A helical minibinder for GrpE

A phenylalanine, bulky and water-shy, sits directly beside a charged aspartate on a helical surface of our target, the protein GrpE from Sphingobacteriales bacterium UPWRP_1.

Here is the target: MTEKEMPVELENQPEQDIIEPVEKTIHPIAEEPNVPVEEEIKKLTAELKELQDKYLRLFAEFDNFRHRTKREFAELVKTASEEVITRLLPVLDDFERAFKAGGDNPSAESKGFGLIQHKLQHELTLKGLKPMISVGQPFDPDKHEAIAEVPAPDESKKGTVIDEVEKGYYLHEKIIRYAKVVVGK

And here is the starting binder, built from two helices: MSVEEILEKLNKTKIESDEIFMKKLEKPDDDDEDLKEIIKEQRSELFNIFYEAMYLLMQLKAESQ

Modelled complex:
């Protein structure tokens, strides 16, 4: 809200004030006329500019807040796919289990499960999903959840993942599910 | 697991996924059309994955009969 109050200041005197006063012709108030109005205009102009500057600063602060808020929401939106993809992981497990049930002589149905799993995996890889490679790797508590320990087949397998009970996954380099593994001891 | 069991689980997951996206679309900043469009695009892309998987499962069931 622009403040309408204006100080009234009069420059009483015409520079010609000394020059007196003798003639009204040159300046029927030549230097004076509307001096209060001229000063009021200068004050209003200065106040307008100060208000404009304040508005621009406020706008910039609000715009920065808006951009920061939009960035935070954009990050939250990216996690929506994460939550949905995470809920799909048990379905991927089911396809893999159904395919593996066919063993070395898969039926047409078992092969079908494998093809569907492969297509789903491909689509989800395009979204940033990557399966964790666990069997044969050293056990890493940041990636694996050990649900059992078994005697290692040999010394080189001690402390390594012997078997994978549930596959772990990354999404955009973030772990969204730990692998459930059996570790050699 | 049978085709029917996987199809049922996949359909349930699809329904839950739609609820997640609809909830994200109800976020307080409704003036942000760019964010809403991103959410709608993500929903569409994931739904295509669901529909393709369900279609292939139904084909597998038909061929197994």
């Amino acid at each position: 809200m622009t403040e309408k109050e204006m100080p009234v200041e009069l420059e009483n005197q015409p520079e010609q004030d000394i020059i007196e006063p003798v003639e009204k012709t040159i300046h029927p108030i030549a230097e004076e006329p509307n001096v209060p109005v001229e000063e009021e205009i200068k004050k209003l102009t200065a106040e307008l500019k100060e208000l404009q500057d304040k508005y621009l600063r406020l706008f910039a602060e609000f715009d920065n807040f808006r951009h920061r808020t939009k960035r935070e929401f954009a990050e939250l939106v990216k996690t929506a796919s994460e939550e949905v993809i995470t809920r799909l992981l048990p379905v991927l497990d089911d396809f893999e289990r159904a395919f593996k049930a066919g063993g070395d002589n898969p039926s047409a149905e078992s092969k079908g499960f494998g093809l569907i799993q492969h297509k789903l995996q491909h689509e989800l890889t395009l979204k940033g999903l990557k399966p964790m490679i666990s069997v044969g790797q050293p056990f890493d508590p940041d990636k694996h959840e050990a649900i059992a320990e078994v005697p290692a087949p040999d010394e080189s397998k001690k402390g390594t993942v012997i078997d994978e009970v549930e596959k772990g996954y990354y999404l955009h380099e973030k772990i969204i599910r730990y692998a459930k593994v059996v570790v050699g001891k | 697991m049978s085709v029917e069991e996987i199809l049922e689980k996949l359909n349930k997951t699809k329904i839950e996924s739609d609820e997640i996206f609809m909830k994200k679309l109800e976020k307080p900043d409704d003036d942000d059309e760019d964010l809403k469009e991103i959410i709608k695009e993500q929903r569409s892309e994931l739904f295509n994955i669901f529909y393709e998987a369900m279609y292939l499962l139904m084909q597998l069931k038909a061929e197994s009969q």

That pair is the target's Phe95 and Asp94. The binder has 65 residues, so any higher number belongs to GrpE. All structures and effects come from computation, and none is measured in the laboratory. Each mutant is made from the baseline, the best design so far, and compared with it.

1. E45D+F50E+L60K gives a large predicted loss. The mutant has no reliable placement on GrpE. Glu45 is shortened where it pairs with Lys127, while charges replace Phe50, against Val84 and Leu88, and Leu60, against Phe113 and Ile116. Burying those charges is probably costly.

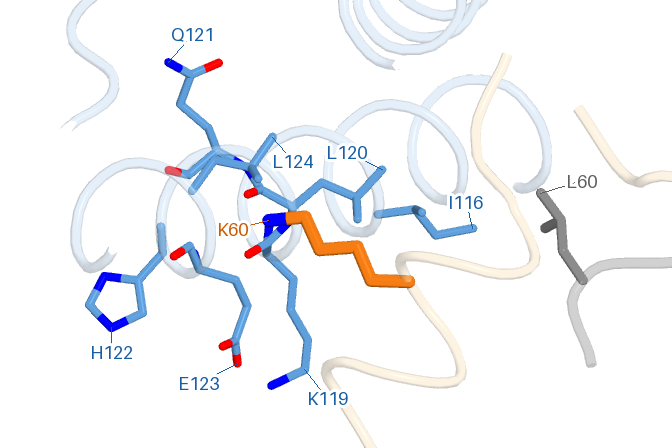
L60K on the earlier pose near Ile116 and Leu120, with the old side chain gray, the new one orange and target residues blue. The close-ups each come from a single predicted structure, whose polar contacts are dashed; the discussion ignores those that don't recur across predictions.

2. L10I+E16Y+E52L+A53V is predicted to weaken binding greatly. Again the model cannot settle on a complex. Baseline Glu16 and Glu52 form salt bridges with Arg87 and Lys119, which neutral replacements cannot keep. Branching at positions 10 and 53, near Val91 and Leu120, may also contribute.

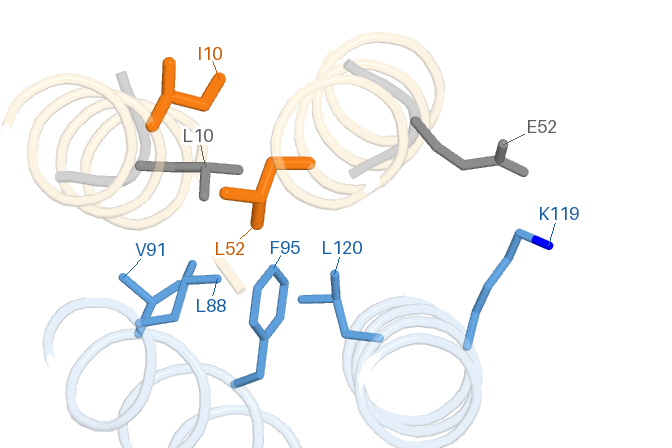
L10I and E52L on the earlier pose, with Val91 and Lys119.

3. E45F+L46K+F50L is predicted to be strongly deleterious. Phe45 reaches Ser81, Val84 and Ile85 but gives up the salt bridge to Lys127. Lys46 abandons leucine's contacts with Ser81 and Val84, and Leu50 only grazes Leu88. The new ring apparently cannot make up for these losses.

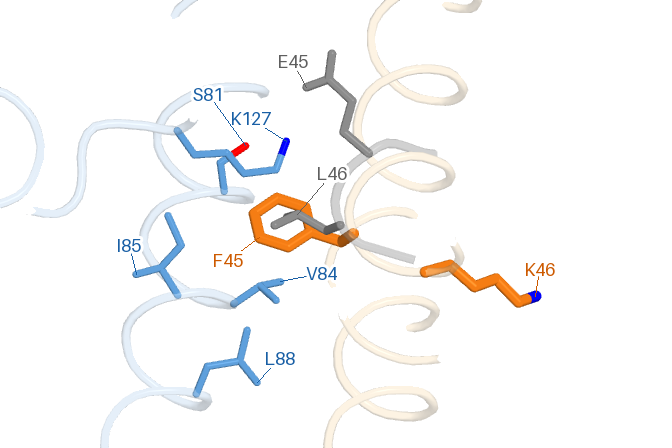
E45F and L46K near Val84, Ile85 and Lys127, with the old binder laid onto the new pose.

4. For V3M+E16R+A53M+L60F, the predicted loss is large. No dependable complex emerges. Arginine at position 16 would face Arg87, swapping attraction for repulsion, and the other mutations add bulk beside Phe113 and Leu120, where room may be limited.

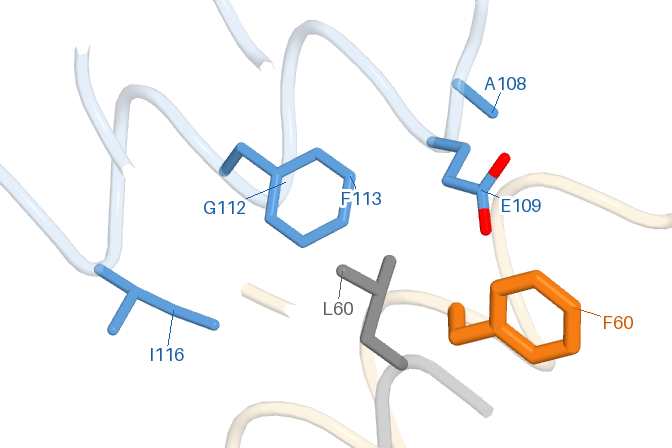
L60F on the earlier pose, with Gly112, Phe113 and Ile116.

5. E16Q+K24L+L35K is predicted to weaken binding sharply. With the placement uncertain, we can only reason from the baseline. Glutamine lacks the charge that pairs with Arg87, leucine replaces the lysine over Ala80, and Lys35 brings a charge to the greasy ring of Phe73.

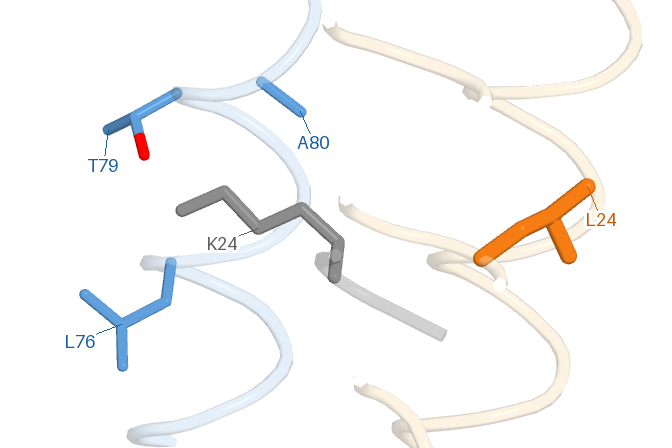
K24L on the earlier pose, with Leu76, Thr79 and Ala80.

6. V3L+K9Y+S17F+Q42T brings a large predicted loss. Its position on the target is unresolved. Tyrosine removes the salt bridge from Lys9 to Asp94, and a ring replacing little Ser17 could crowd Val84. We cannot separate these effects from the changes beside Phe113 and Val77.

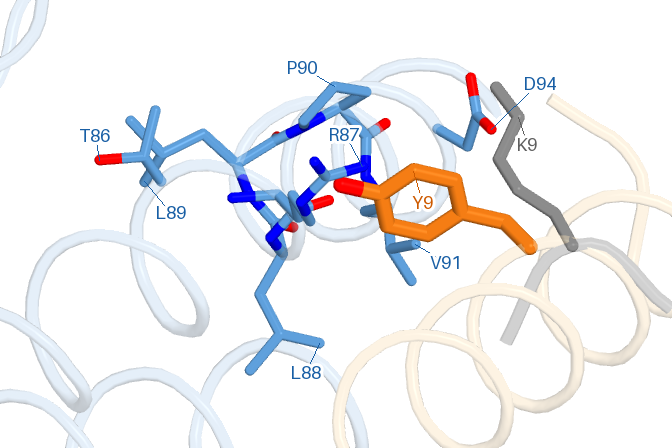
K9Y on the earlier pose, with Pro90, Val91 and Asp94.

7. I6V+E16W+L35Y+I49F is predicted to be highly deleterious. No trustworthy binding mode appears. Valine offers Phe95 and Phe113 less surface than Ile6 does, the bridge to Arg87 goes again, and rings must fit against Phe73 and between Glu123 and Lys127.

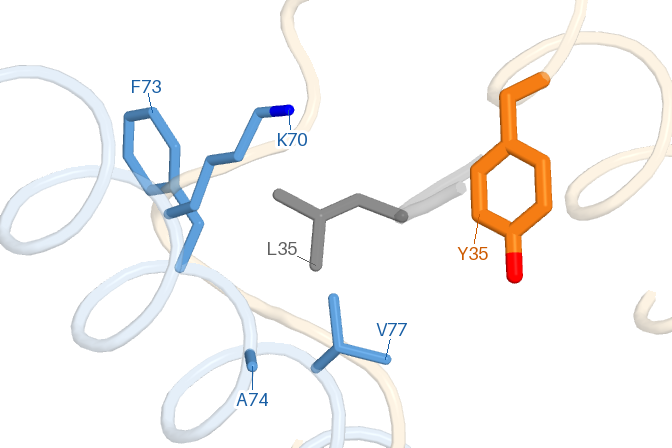
L35Y on the earlier pose, with Phe73 and Val77.

8. With Q42F+L46Q+L56E, the predicted loss is again large. Phe42 keeps the contact with Val77, and Glu56 stays on Ile116 while adding a salt bridge to Lys119. Gln46 hydrogen-bonds to Ser81 but leaves Val84, as does Ile20. The new polar bonds seem poor compensation for uncovering that valine.

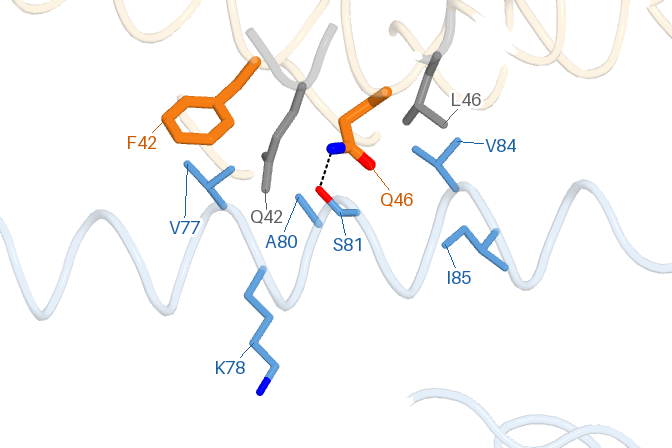
L46Q and Q42F, with Val77, Ser81 and Val84.

9. T13L+Q42M+I49V is predicted to weaken binding substantially. The model offers no firm arrangement. In the baseline, Thr13 lies against Arg87 and Leu88, Gln42 against Val77, and Ile49 against Glu123 and Lys127. Those contacts do not explain why such mild mutations cost so much.

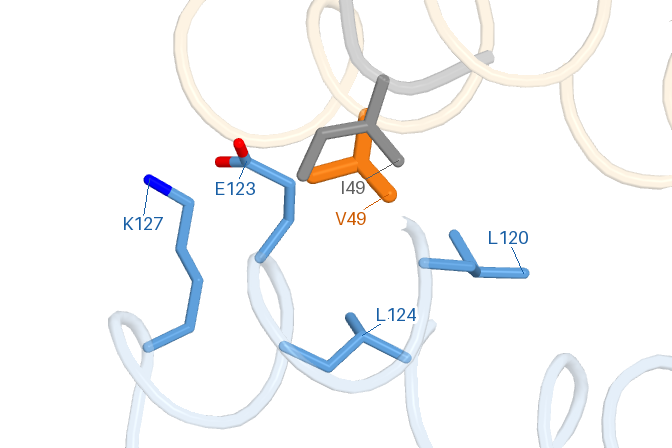
I49V, with Glu123, Leu124 and Lys127.

10. M1N+I38R+I39E yields a large predicted loss. The binding mode is unclear. Met1 rests against Asp94 and Ile38 against Val77, so both mutations remove nonpolar contact surface. Ile39 has no lasting target contact, but a charge there might disturb the binder's own core.

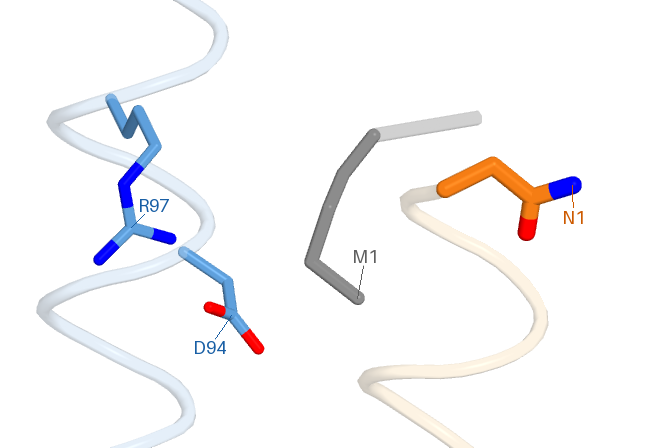
M1N on the earlier pose, with Asp94 and Arg97.

11. T13F+F21L+L60I is predicted to be severely deleterious. The mutant cannot be placed with any assurance. It adds a ring beside Arg87 and Leu88, removes one from Ala80 and Val84, and shifts the branch point next to Gly112. All the new side chains are hydrophobic, so shape may be the problem.

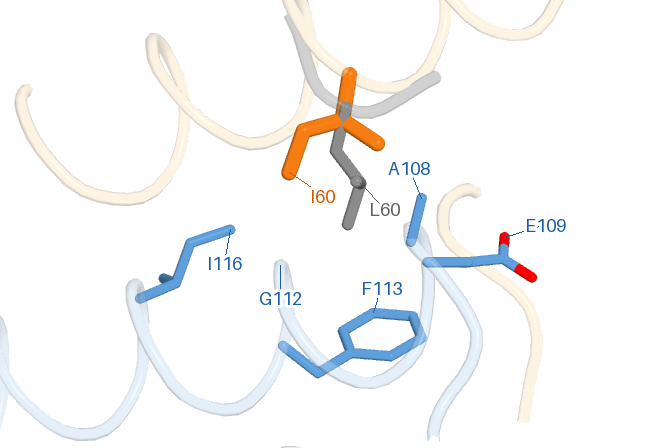
L60I on the earlier pose, with Gly112, Phe113 and Ile116.

12. V3I+I6F+L35M+S64L gives a predicted gain. Phe6 keeps isoleucine's contacts with Asp94, Phe95 and Phe113 and extends to Ala98. Leu64 lies against Ala108 and Glu109, where serine only brushed Glu109. Ile3 stays on Phe113 and Met35 on Phe73, while Lys24 gains a salt bridge to Glu83. Broader nonpolar coverage is a plausible reason, though no single mutation can claim it. This mutant becomes the baseline.

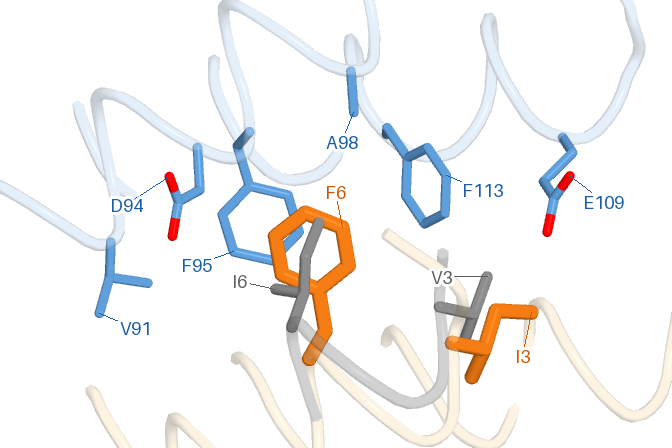
I6F and V3I, with Phe95, Ala98 and Phe113.

13. F6N+L25E+I39M is predicted to weaken binding considerably. Of the ring's partners, Asn6 retains only Phe95. Glu25 leaves Phe73, Leu76 and Val77, which Leu25 covers in this baseline, and Met39 moves from Phe73 to Val77. Polar side chains seem ill suited to these oily patches.

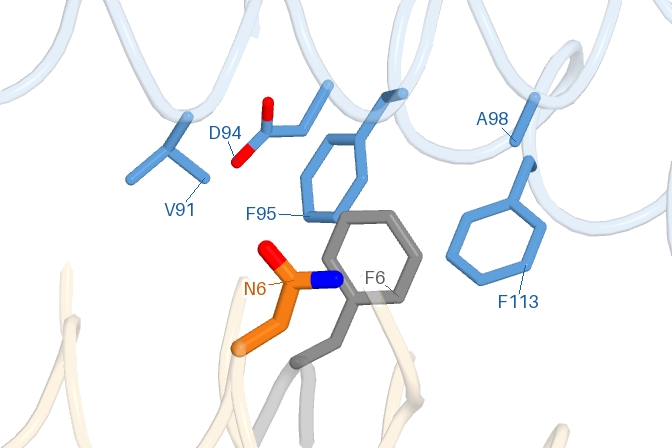
F6N, with Phe95, Ala98 and Phe113.

14. For K24I+Q42L+A53M, we see a large predicted loss. Ile24 trades Ala80 and the Glu83 salt bridge for Phe73 and Leu76. Leu42 shifts from Val77 to Ser81, Met53 stays on Leu120, and Leu25 slips off Leu76 and Val77. The added hydrophobic bulk appears to rearrange contacts more than extend them.

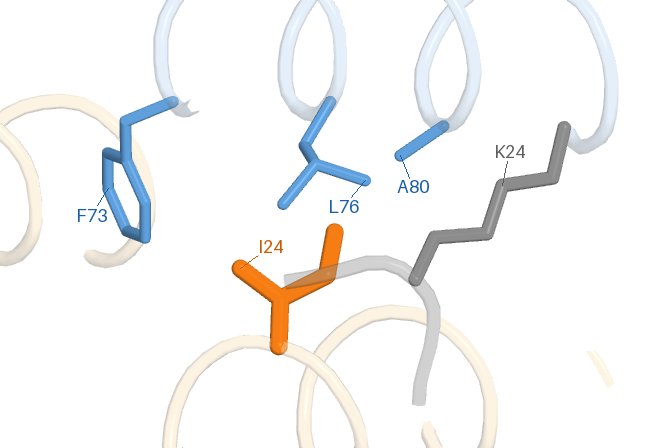
K24I near Phe73, Leu76 and Ala80, with the old binder laid onto the new pose.

15. I39L+I49R+F50L is predicted to be strongly deleterious. No convincing complex forms. Position 39 changes shape beside Phe73, arginine brings a charge to where Ile49 meets Glu123 and Leu124, and losing Phe50's ring may leave a gap over Val84 and Leu88.

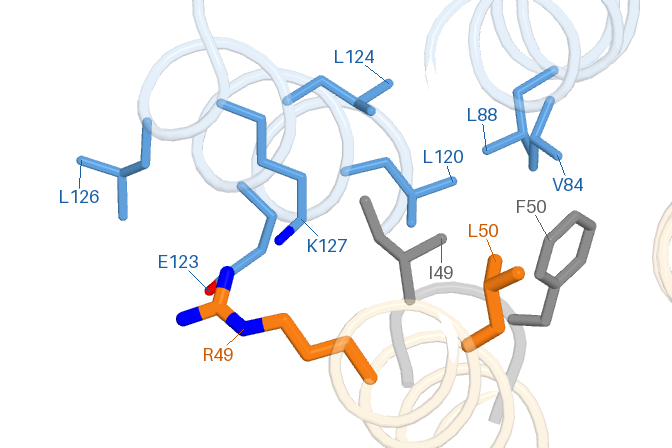
I49R and F50L on the earlier pose, with Val84, Leu88 and Leu124.

16. F6H+F21Y+L25Y is predicted to weaken binding. His6 holds Asp94, Phe95 and Phe113 but falls short of Ala98. Tyr21 loses Ala80 and only skims Val84, while Tyr25 leaves Phe73, Leu76 and Val77 for Ala80. These more polar rings probably match the nonpolar surface less well.

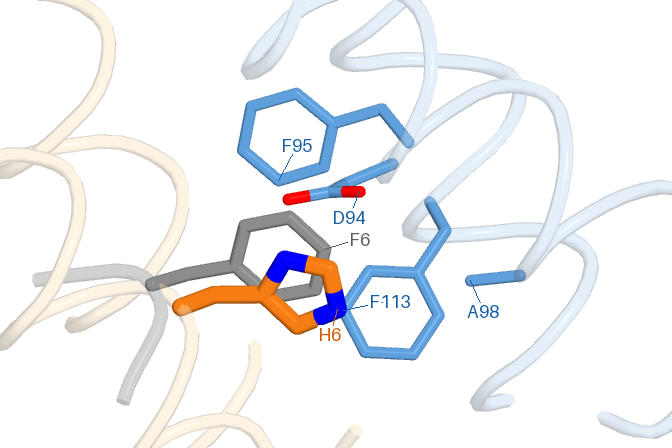
F6H, with Asp94, Phe95, Ala98 and Phe113.

17. S17A+L46F+A53T is predicted to be beneficial. Phe46 keeps leucine's contacts with Ser81, Val84 and Ile85 and adds Leu88 and Lys127. Helix-friendly Ala17 remains on Val84, and Thr53 meets Phe95 where alanine met Leu120. Fuller packing plausibly outweighs the loss of Lys24's salt bridge and of Leu25's contacts with Leu76 and Val77, although the credit is shared. All three mutations join the baseline.

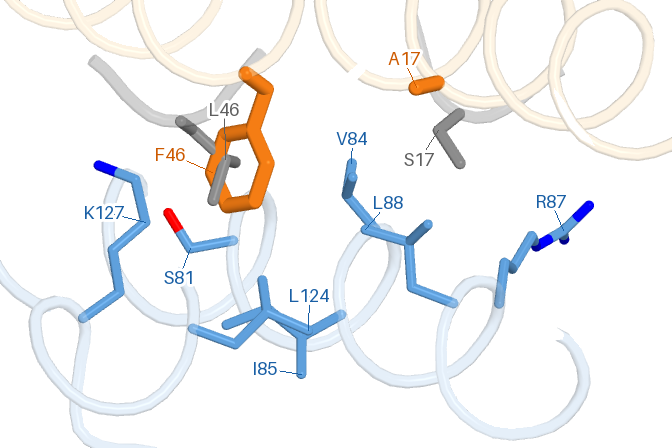
L46F and S17A, with Val84, Ile85, Leu88 and Lys127.

18. F6L+L10E+F46K produces a large predicted loss. The model no longer places the binder reliably. Leucine replaces the ring against Phe95 and Phe113, glutamate faces Val91, and lysine lands on the patch around Val84 and Leu88. Those charges probably pay heavily for shedding water.

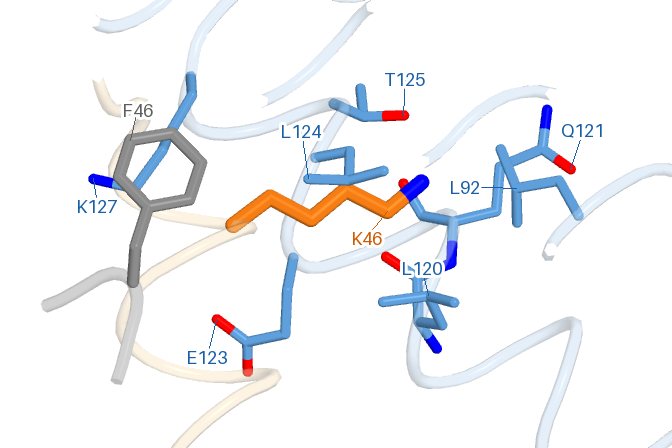
F46K on the earlier pose, with Leu124 and Lys127.

The best design is mutant 17, carrying V3I+I6F+S17A+L35M+L46F+A53T+S64L. It shows a large predicted gain over the start, and its interface is modelled with confidence.

Its sequence is: MSIEEFLEKLNKTKIEADEIFMKKLEKPDDDDEDMKEIIKEQRSEFFNIFYETMYLLMQLKAELQ

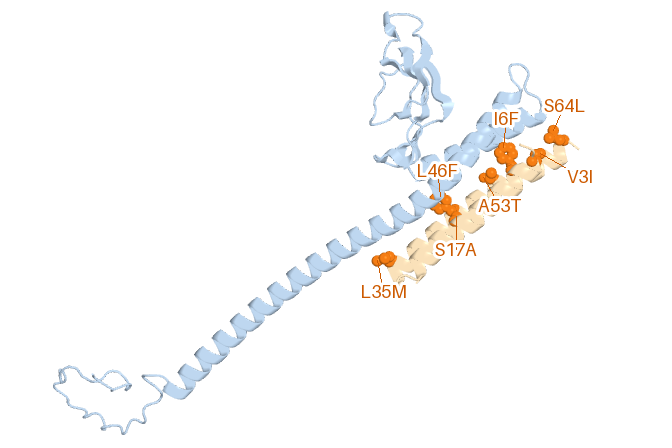
The final complex, with GrpE pale blue, the binder pale orange and side chains that differ from the start as orange spheres.

So what does GrpE want? Bearing in mind that mutations always come in groups, the predictions favor nonpolar cover for two patches. Around the target's Phe95 and Phe113, they favor phenylalanine at binder position 6, aliphatic residues at 3, 10, 56, 57, 60 and 64, and a compact threonine at 53. Around Val84 and Leu88, they favor phenylalanines at 21, 46 and 50, with small residues at 13 and 17. Isoleucines at 20, 38 and 49 and methionine at 35 extend that cover.

Charges are favored at the rim, where Lys9 pairs with Asp94, Glu16 with Arg87 and Glu45 with Lys127. The predictions argue against breaking those pairs, putting polar or charged groups at 6, 10, 46, 50 or 60, and adding large side chains at 13, 17 or 53.